The target is a baseplate protein from Alphaproteobacteria, possibly a single domain of it.

Target sequence: MTGSRKFLGSGLAFPLRVTPRGGIETASEERLVQQSIWVILSTAKGEMQRNPRFGCGIHDLVFTNNIPANRAQIAHQVRAALLEWERRIDLVDVRVEQGEAPNQLLIGIDYRLRANHAYGNLVYPFHLFDQGGSSRAA

Starting minibinder sequence: DPERELARIIEQRLEDFQEELRRALRDRGPGAPEYRRRVARRYADFPNIDRELLREVERRASQ

Folding the sequences together gives this model.
């Protein structure tokens, strides 16, 4: 096991509060932020009829080839979406790397919580459209 | 209020994701193991997903 996933969520956000509850509030806030990031990136703009502006533009890029220019476009869409919707963080870095499958990209997001300056990280797997898979009837 | 609207949107989407996991468990078609594998892989790194539900999807994906 390569262990790269074991580094997820090592956000030791000391000391957010002086409460003796072991950083429960810090873990709660970071968990909510990571949840929000995941939801923002996984939602296509227009997908929510009542909130058509919500989401991320990476889903308009699912039919593009896996080349550096398109990875850069994906990174820009991620930055734009998080800047617009997730205001509890400062983005430190957004990277797009090749995943395990040829059509899989791993979007790495390094951020810092504004409330306590805690550093955090989330990796969002993004799959480009497989040209043969979606035309099947159920 | 933008912050309250965001929270509501997030809750709605999380319900959708949980339902996708439940749907993967309920599927009895010939493609169900492959579907479970795709869904399990999609949510493997999501920090706030229901871990028991995900683990059950993973378990049945190996069937």
């Amino acid at each position: 096991m390569t262990g790269s996933r074991k580094f997820l969520g090592s956000g030791l956000a000391f000391p957010l509060r002086v409460t003796p509850r072991g950083g429960i509030e810090t873990a709660s806030e970071e968990r909510l932020v990571q949840q929000s990031i995941w939801v923002i990136l996984s939602t296509a703009k227009g997908e929510m009829q009542r909130n058509p502006r919500f989401g991320c533009g990476i889903h308009d890029l699912v039919f593009t080839n896996n080349i550096p220019a398109n990875r850069a476009q994906i990174a820009h869409q991620v930055r734009a979406a998080l800047l617009e919707w997730e205001r509890r963080i400062d983005l430190v870095d957004v990277r797009v790397e090749q995943g395990e499958a040829p059509n899989q990209l791993l979007i790495g997001i390094d951020y810092r919580l504004r409330a306590n300056h805690a550093y955090g990280n989330l990796v969002y797997p993004f799959h480009l459209f497989d040209q043969g898979g979606s035309s099947r009837a159920a | 209020d933008p912050e309250r609207e965001l929270a509501r949107i997030i809750e709605q989407r999380l319900e959708d994701f949980q339902e996708e996991l439940r749907r993967a468990l309920r599927d009895r078609g010939p493609g169900a193991p492959e579907y479970r594998r795709r869904v399990a892989r999609r949510y493997a790194d999501f920090p706030n997903i229901d871990r028991e539900l995900l683990r059950e999807v993973e378990r049945r994906a190996s069937q």

All structures and binding outcomes here are computed, and none has been tested by experiment.

Does the binder substitution E5→T make binding tighter, looser or the same? About the same, by prediction. E5, in the binder's first helix, only grazes target N51, and threonine does likewise, so the lost charge seems to matter little. The starting design remains the parent, the best design so far, on which the next trial builds.

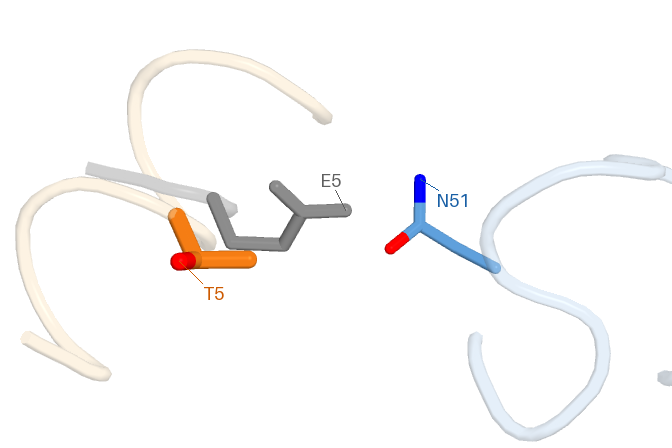
E5→T beside target N51, with the old side chain in gray, the new one in orange and the target in blue. Here and below, any dashes link polar atoms that lie close in one sampled model; the text counts only contacts that most of the models share.

Is a variant with I10→V and L14→R, both in the first helix, likely to gain or lose affinity? It is predicted to gain a great deal. Valine keeps isoleucine's contacts with target Q35, S36 and V39, while R14 only brushes Q35, against which leucine rested. Binder L6 loses target W85. A smaller side chain may fit better at 10, or a polar one at 14, but the trial cannot separate them. Both substitutions pass into the new parent.

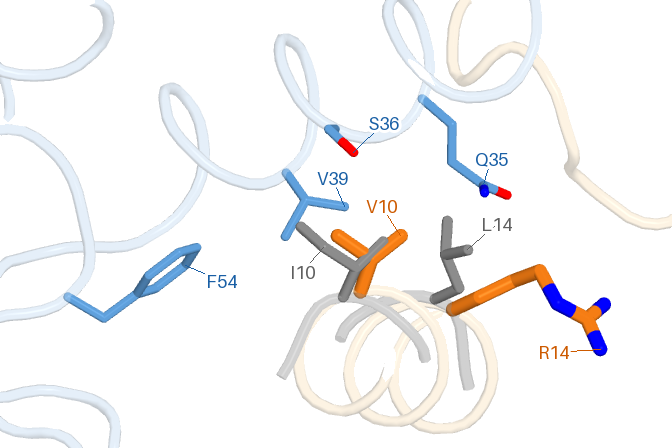
I10→V and L14→R with target Q35, S36, V39 and F54.

Is Y43→A worth synthesizing if we want tighter binding? No, it is expected to bind far worse. Y43, in the binder's second helix, lies against target W38, whereas alanine makes no lasting contact. The binder's loop suffers too, with P47 losing target Q34 and N48 no longer resting on target Q35. The tyrosine ring probably both covers the tryptophan and supports the loop.

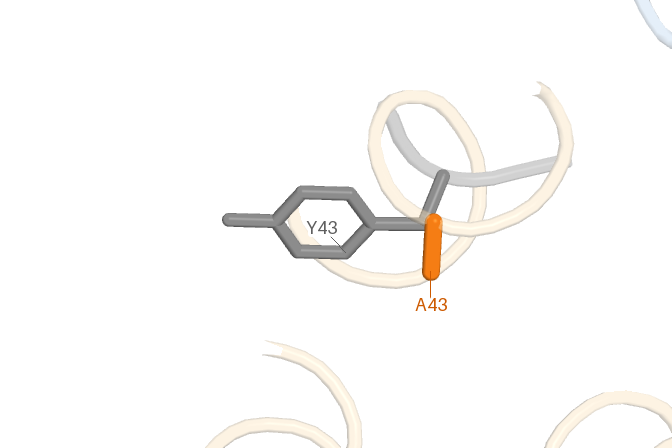
Y43→A, with the old binder laid onto the new pose and no target residue near enough to draw.

Should we count L6→M as a gain in binding? No, modeled binding weakens. L6, in the first helix, touches target F54. The longer methionine also reaches target S36 and W85, while binder V10 loses target Q35. Touching more residues need not mean fitting better, and the flexible side chain may disturb its neighbor.

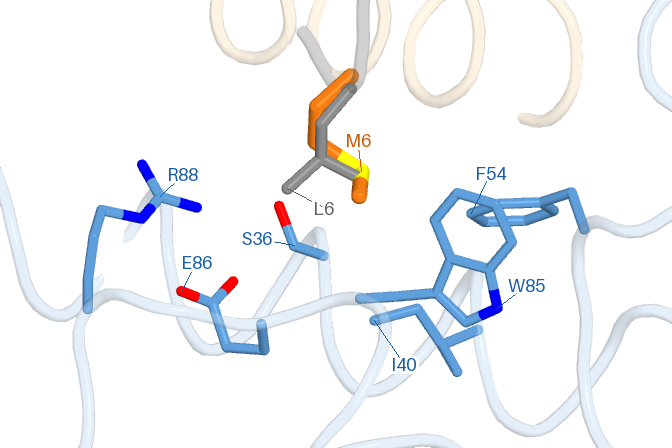
L6→M among target S36, I40, F54, W85, E86 and R88.

How does a variant with F17→D and N48→L compare with the parent? Its predicted affinity falls far short. In the first helix, F17 contacts target W38 and V39, and aspartate holds neither. In the loop, leucine still touches target Q35 but cannot make asparagine's hydrogen bond. Binder V10 and F46 also lose contacts, although P2 and L6 gain target R87 and E86, respectively. A charge near a nonpolar patch or the missing hydrogen bond could be responsible.

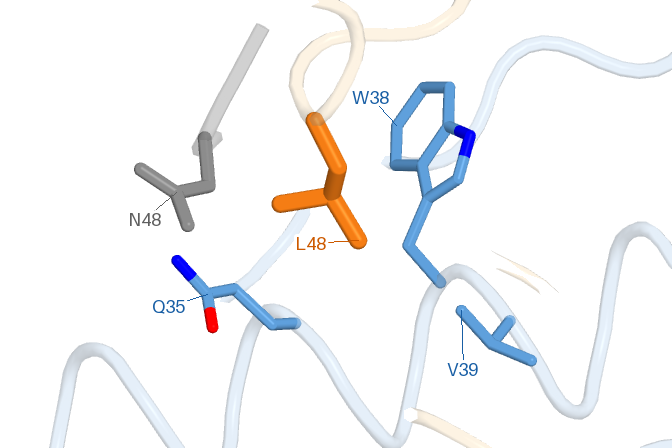
N48→L with target Q35, W38 and V39.

Is binding impaired by V10→A? Yes, severely, in the prediction. Valine spans target Q35, S36 and V39, but alanine reaches only V39. A lone methyl group appears too small to fill this part of the interface.

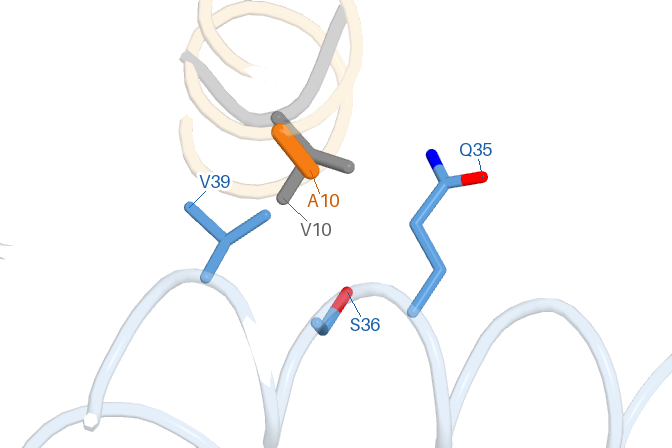
V10→A with target Q35, S36 and V39.

What is your verdict on L6→V with R14→A: tighter, looser or the same? Looser, as computed. Position 6 trades target F54 for W85, while alanine at 14, like arginine, scarcely meets target Q35. The contacts cast suspicion on the shorter, branched valine, but neither substitution is tested alone.

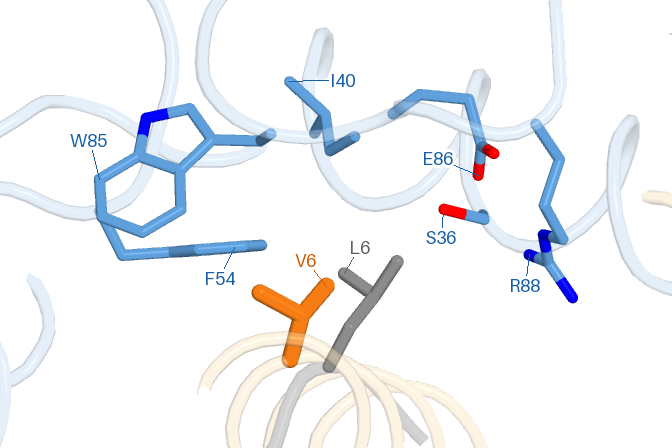
L6→V among target S36, I40, F54, W85, E86 and R88.

Would you expect F46→I to gain or lose affinity? The predicted loss is large. From the binder's loop, F46 covers target Q35, W38 and V39, and isoleucine retains only W38. Binder P47 also loses target Q34. New contacts from binder R13 to target T43 and binder R42 to target E47 do not compensate. In this parent, the flat ring seems to seat the loop better than a branched chain does.

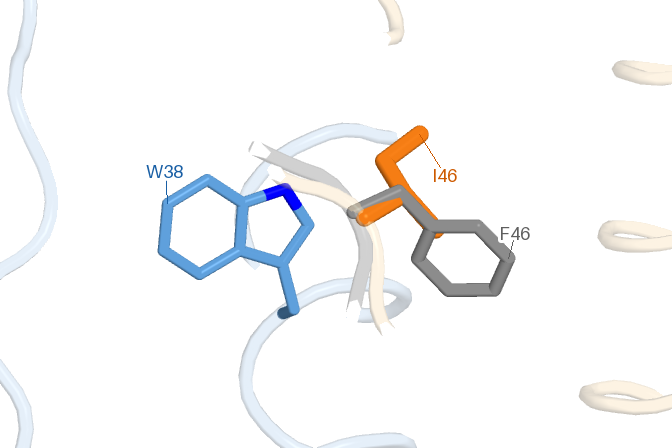
F46→I beside target W38, with the old binder laid onto the new pose.

Would I9→H be worth making for a tighter binder? No, its predicted binding is far worse. I9, in the first helix, nestles among target M48, N51 and F54. With histidine the binder cannot be placed reliably, so its new contacts are unknown. A polar ring plausibly suits the methionine and phenylalanine here poorly.

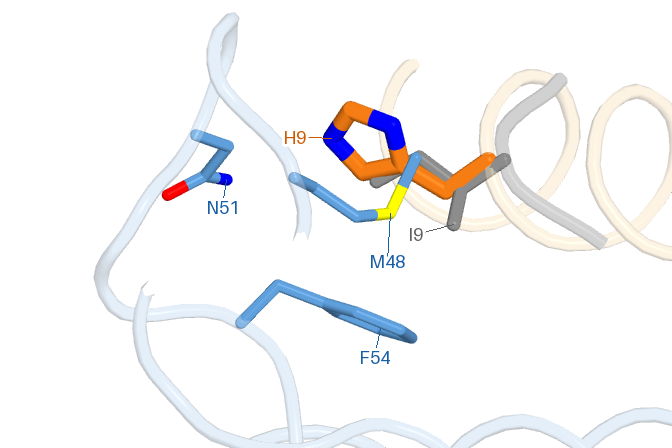
I9→H with target M48, N51 and F54.

Does pairing I9→L with F46→G give a gain in binding? No, the pair is predicted to lose binding. Leucine keeps target N51 and F54 but exchanges M48 for W85. Glycine, lacking a side chain, leaves only a faint touch on target W38 where F46 also met Q35 and V39. Contacts shift elsewhere too, including a new salt bridge from binder R42 to target E47. They do not explain why this loss is milder than that of F46→I.

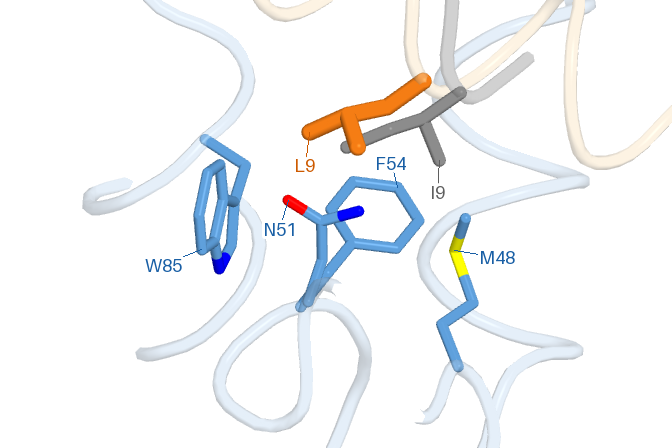
I9→L with target M48, N51, F54 and W85.

How does I9→E measure up to the parent? It falls far below in predicted affinity. No trustworthy bound arrangement emerges to compare with isoleucine's hold on target M48, N51 and F54. The likely difficulty is that a carboxylate must shed water to enter a largely nonpolar site.

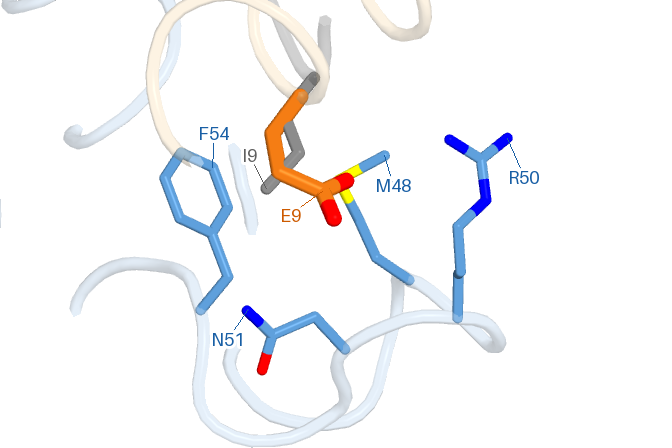
I9→E with target M48, R50, N51 and F54.

Does R14→D impair binding? No, predicted binding is preserved despite the reversed charge. Aspartate forms a hydrogen bond to target Q35, which arginine only skimmed, while binder N48 loses its own bond to that residue. One bond may simply replace the other. The parent keeps R14.

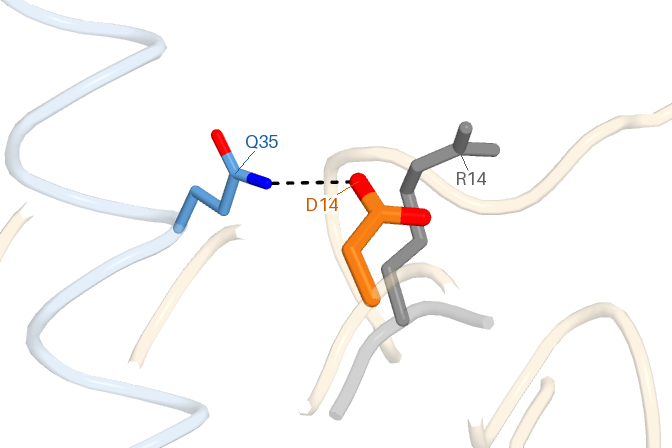
R14→D beside target Q35.

Is binding tighter, looser or the same with I9→L and R14→K together? The prediction is looser. Leucine retains target M48, N51 and F54 and adds W85, while lysine stays at the margin, just reaching target L12 and Q35. Binder L6 and R13 gain contacts as well, so the contacts do not account for the loss. Both variants with leucine at 9 fare worse, which hints that isoleucine's shape matters, although each carries a second substitution.

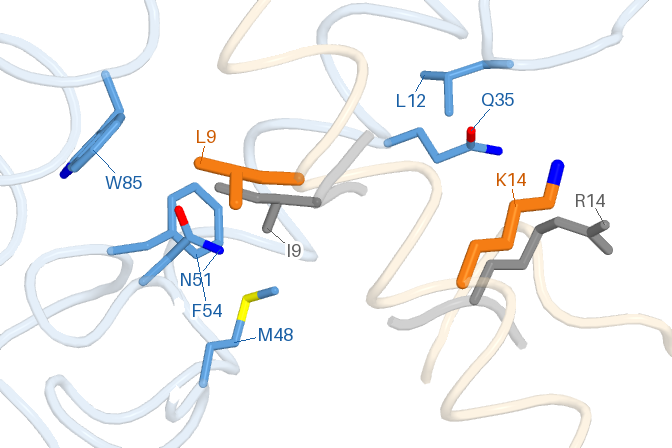
I9→L and R14→K with target L12, Q35, M48, N51, F54 and W85.

Is P47→I likely to raise or lower affinity? It is predicted to lower it sharply. P47, in the binder's loop, sits against target Q34 and W38, whereas isoleucine meets target R31 instead. Proline restricts the backbone, and that stiffness may hold the loop against the tryptophan.

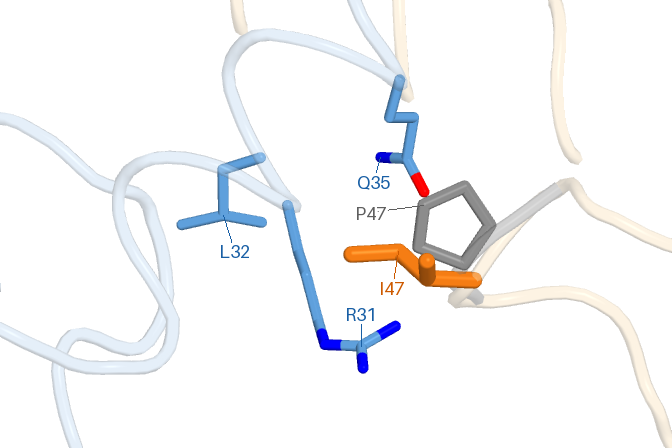
P47→I with target R31, L32 and Q35, the old binder laid onto the new pose.

If tighter binding is the goal, does F46→K merit synthesis? No, it is expected to bind much more weakly. Lysine keeps target W38 but gives up Q35 and V39. A flexible, charged chain is probably a poor replacement for a ring on this mostly nonpolar surface.

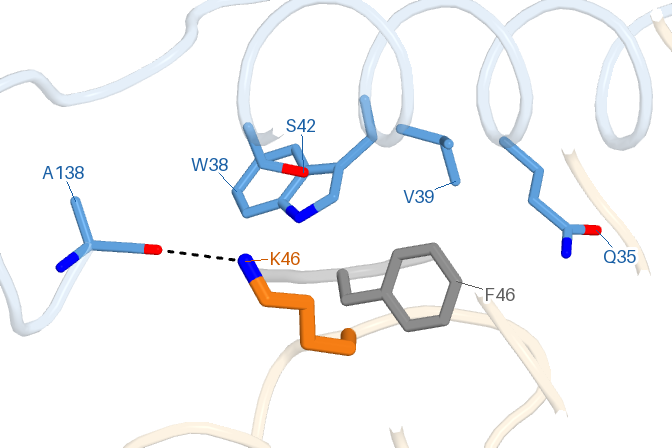
F46→K with target Q35, W38, V39, S42 and A138.

Should N48→H be considered a gain-of-binding substitution? No, its computed effect is neutral. Asparagine touches and hydrogen-bonds to target Q35, while histidine leans on target R31 and bonds to Q34. The backbone of binder P47 picks up a bond to Q35, but binder R13 and F46 lose target M48 and V39, respectively. These changes appear to cancel, and the parent keeps N48.

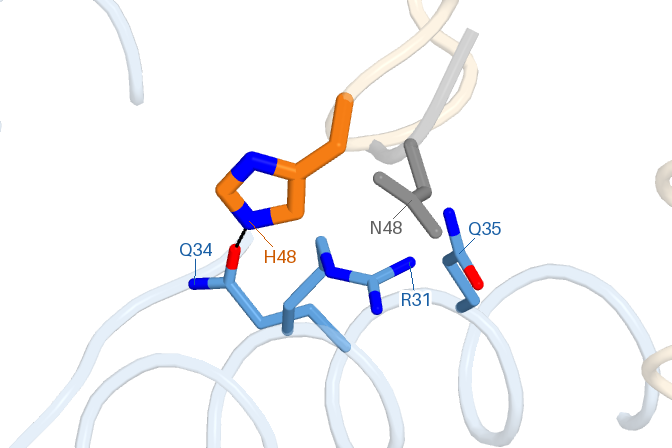
N48→H with target R31, Q34 and Q35, the old binder laid onto the new pose.

Where does F17→V stand relative to the parent? It is far ahead in predicted affinity. Valine gives up the ring's contacts with target W38 and V39 and makes no persistent ones of its own. Binder V10 also loses target Q35, and binder F46 loses Q35 and W38. In return, binder L6 reaches target E86, binder I9 reaches target W85, and binder R42 forms a salt bridge with target E47. Removing bulk without adding charge may let the binder settle better, though those same contacts also appear in weaker variants and cannot be the whole explanation. This variant becomes the parent.

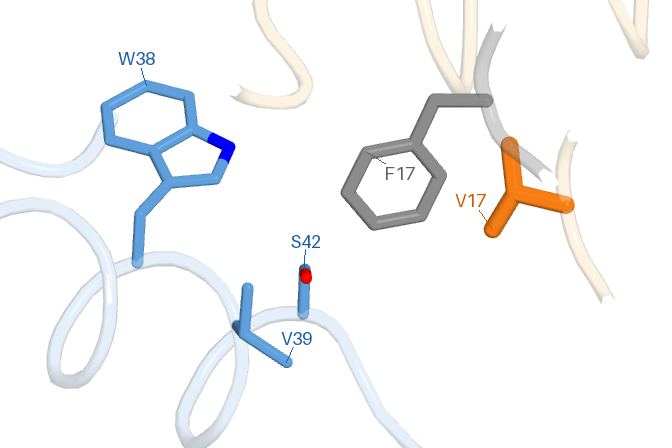
F17→V with target W38, V39 and S42.

Does binding suffer with N48→Q? No, it is predicted to hold. The longer glutamine rests against target Q35 in place of asparagine's hydrogen bond, suggesting that this bond is dispensable. The parent is unchanged.

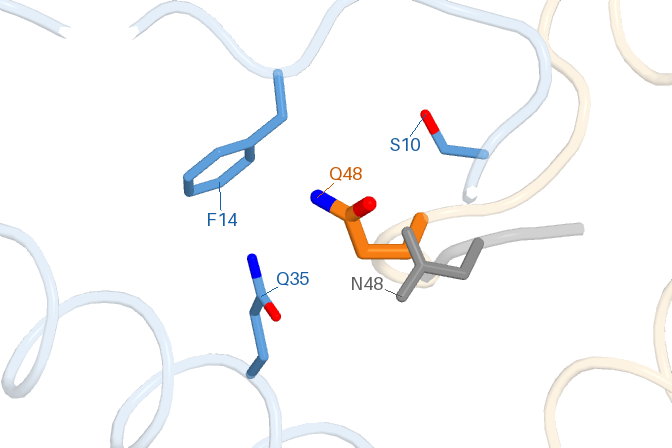
N48→Q with target S10, F14 and Q35.

And your verdict on E3→N with R41→K: tighter, looser or the same? About the same, as modeled. Early in the first helix, asparagine keeps E3's contact with target R88 but loses the salt bridge. In the second helix, R41 hardly reaches target A138, and lysine has no consistent partner. Neither interaction seems decisive, and neither substitution is carried forward.

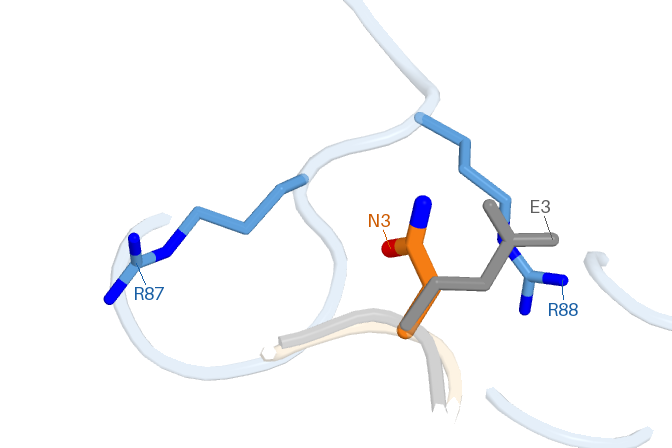
E3→N with target R87 and R88.

The best design overall carries I10→V, L14→R and F17→V. It is predicted to bind far better than the starting design, and its interface is modeled with confidence.

Final sequence: DPERELARIVEQRREDVQEELRRALRDRGPGAPEYRRRVARRYADFPNIDRELLREVERRASQ

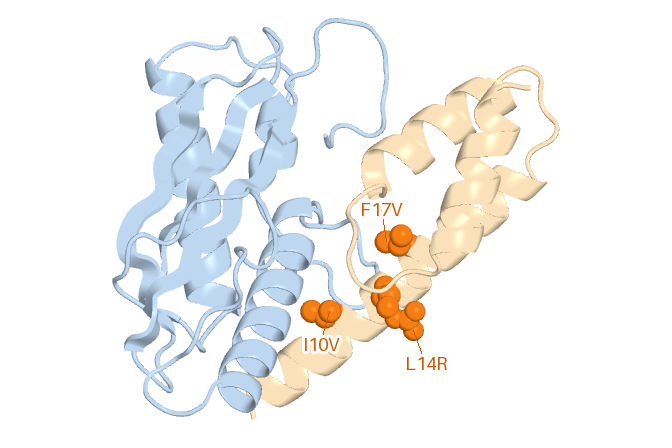
The final complex, with the target in pale blue, the binder in pale orange and the side chains that differ from the start as orange spheres.

What, then, does this target want from a binder? The predictions favor a first helix with nonpolar side chains of particular shapes: leucine at 6 against target F54 and E86, isoleucine at 9 among target M48, N51, F54 and W85, and valine at 10 against target S36 and V39. At 17 they prefer a small valine to phenylalanine, even at the cost of direct contact. Beside this patch, binder R13 and R42 form salt bridges with target E47 and hydrogen bonds to target T43 and the S42 backbone, respectively, although no trial varies either arginine.

Around target Q35, W38 and V39, the predictions favor keeping the binder's aromatic Y43 and F46 and its rigid P47, all tested while F17 is still present. There is more freedom at binder positions 3, 5 and 41, at 14, which accepts either charge, and at 48, which accepts other polar residues. The changes to avoid, on these predictions, are methionine at 6, a polar or charged residue at 9, alanine at 10 or 43, and the loss of the loop's phenylalanine or proline.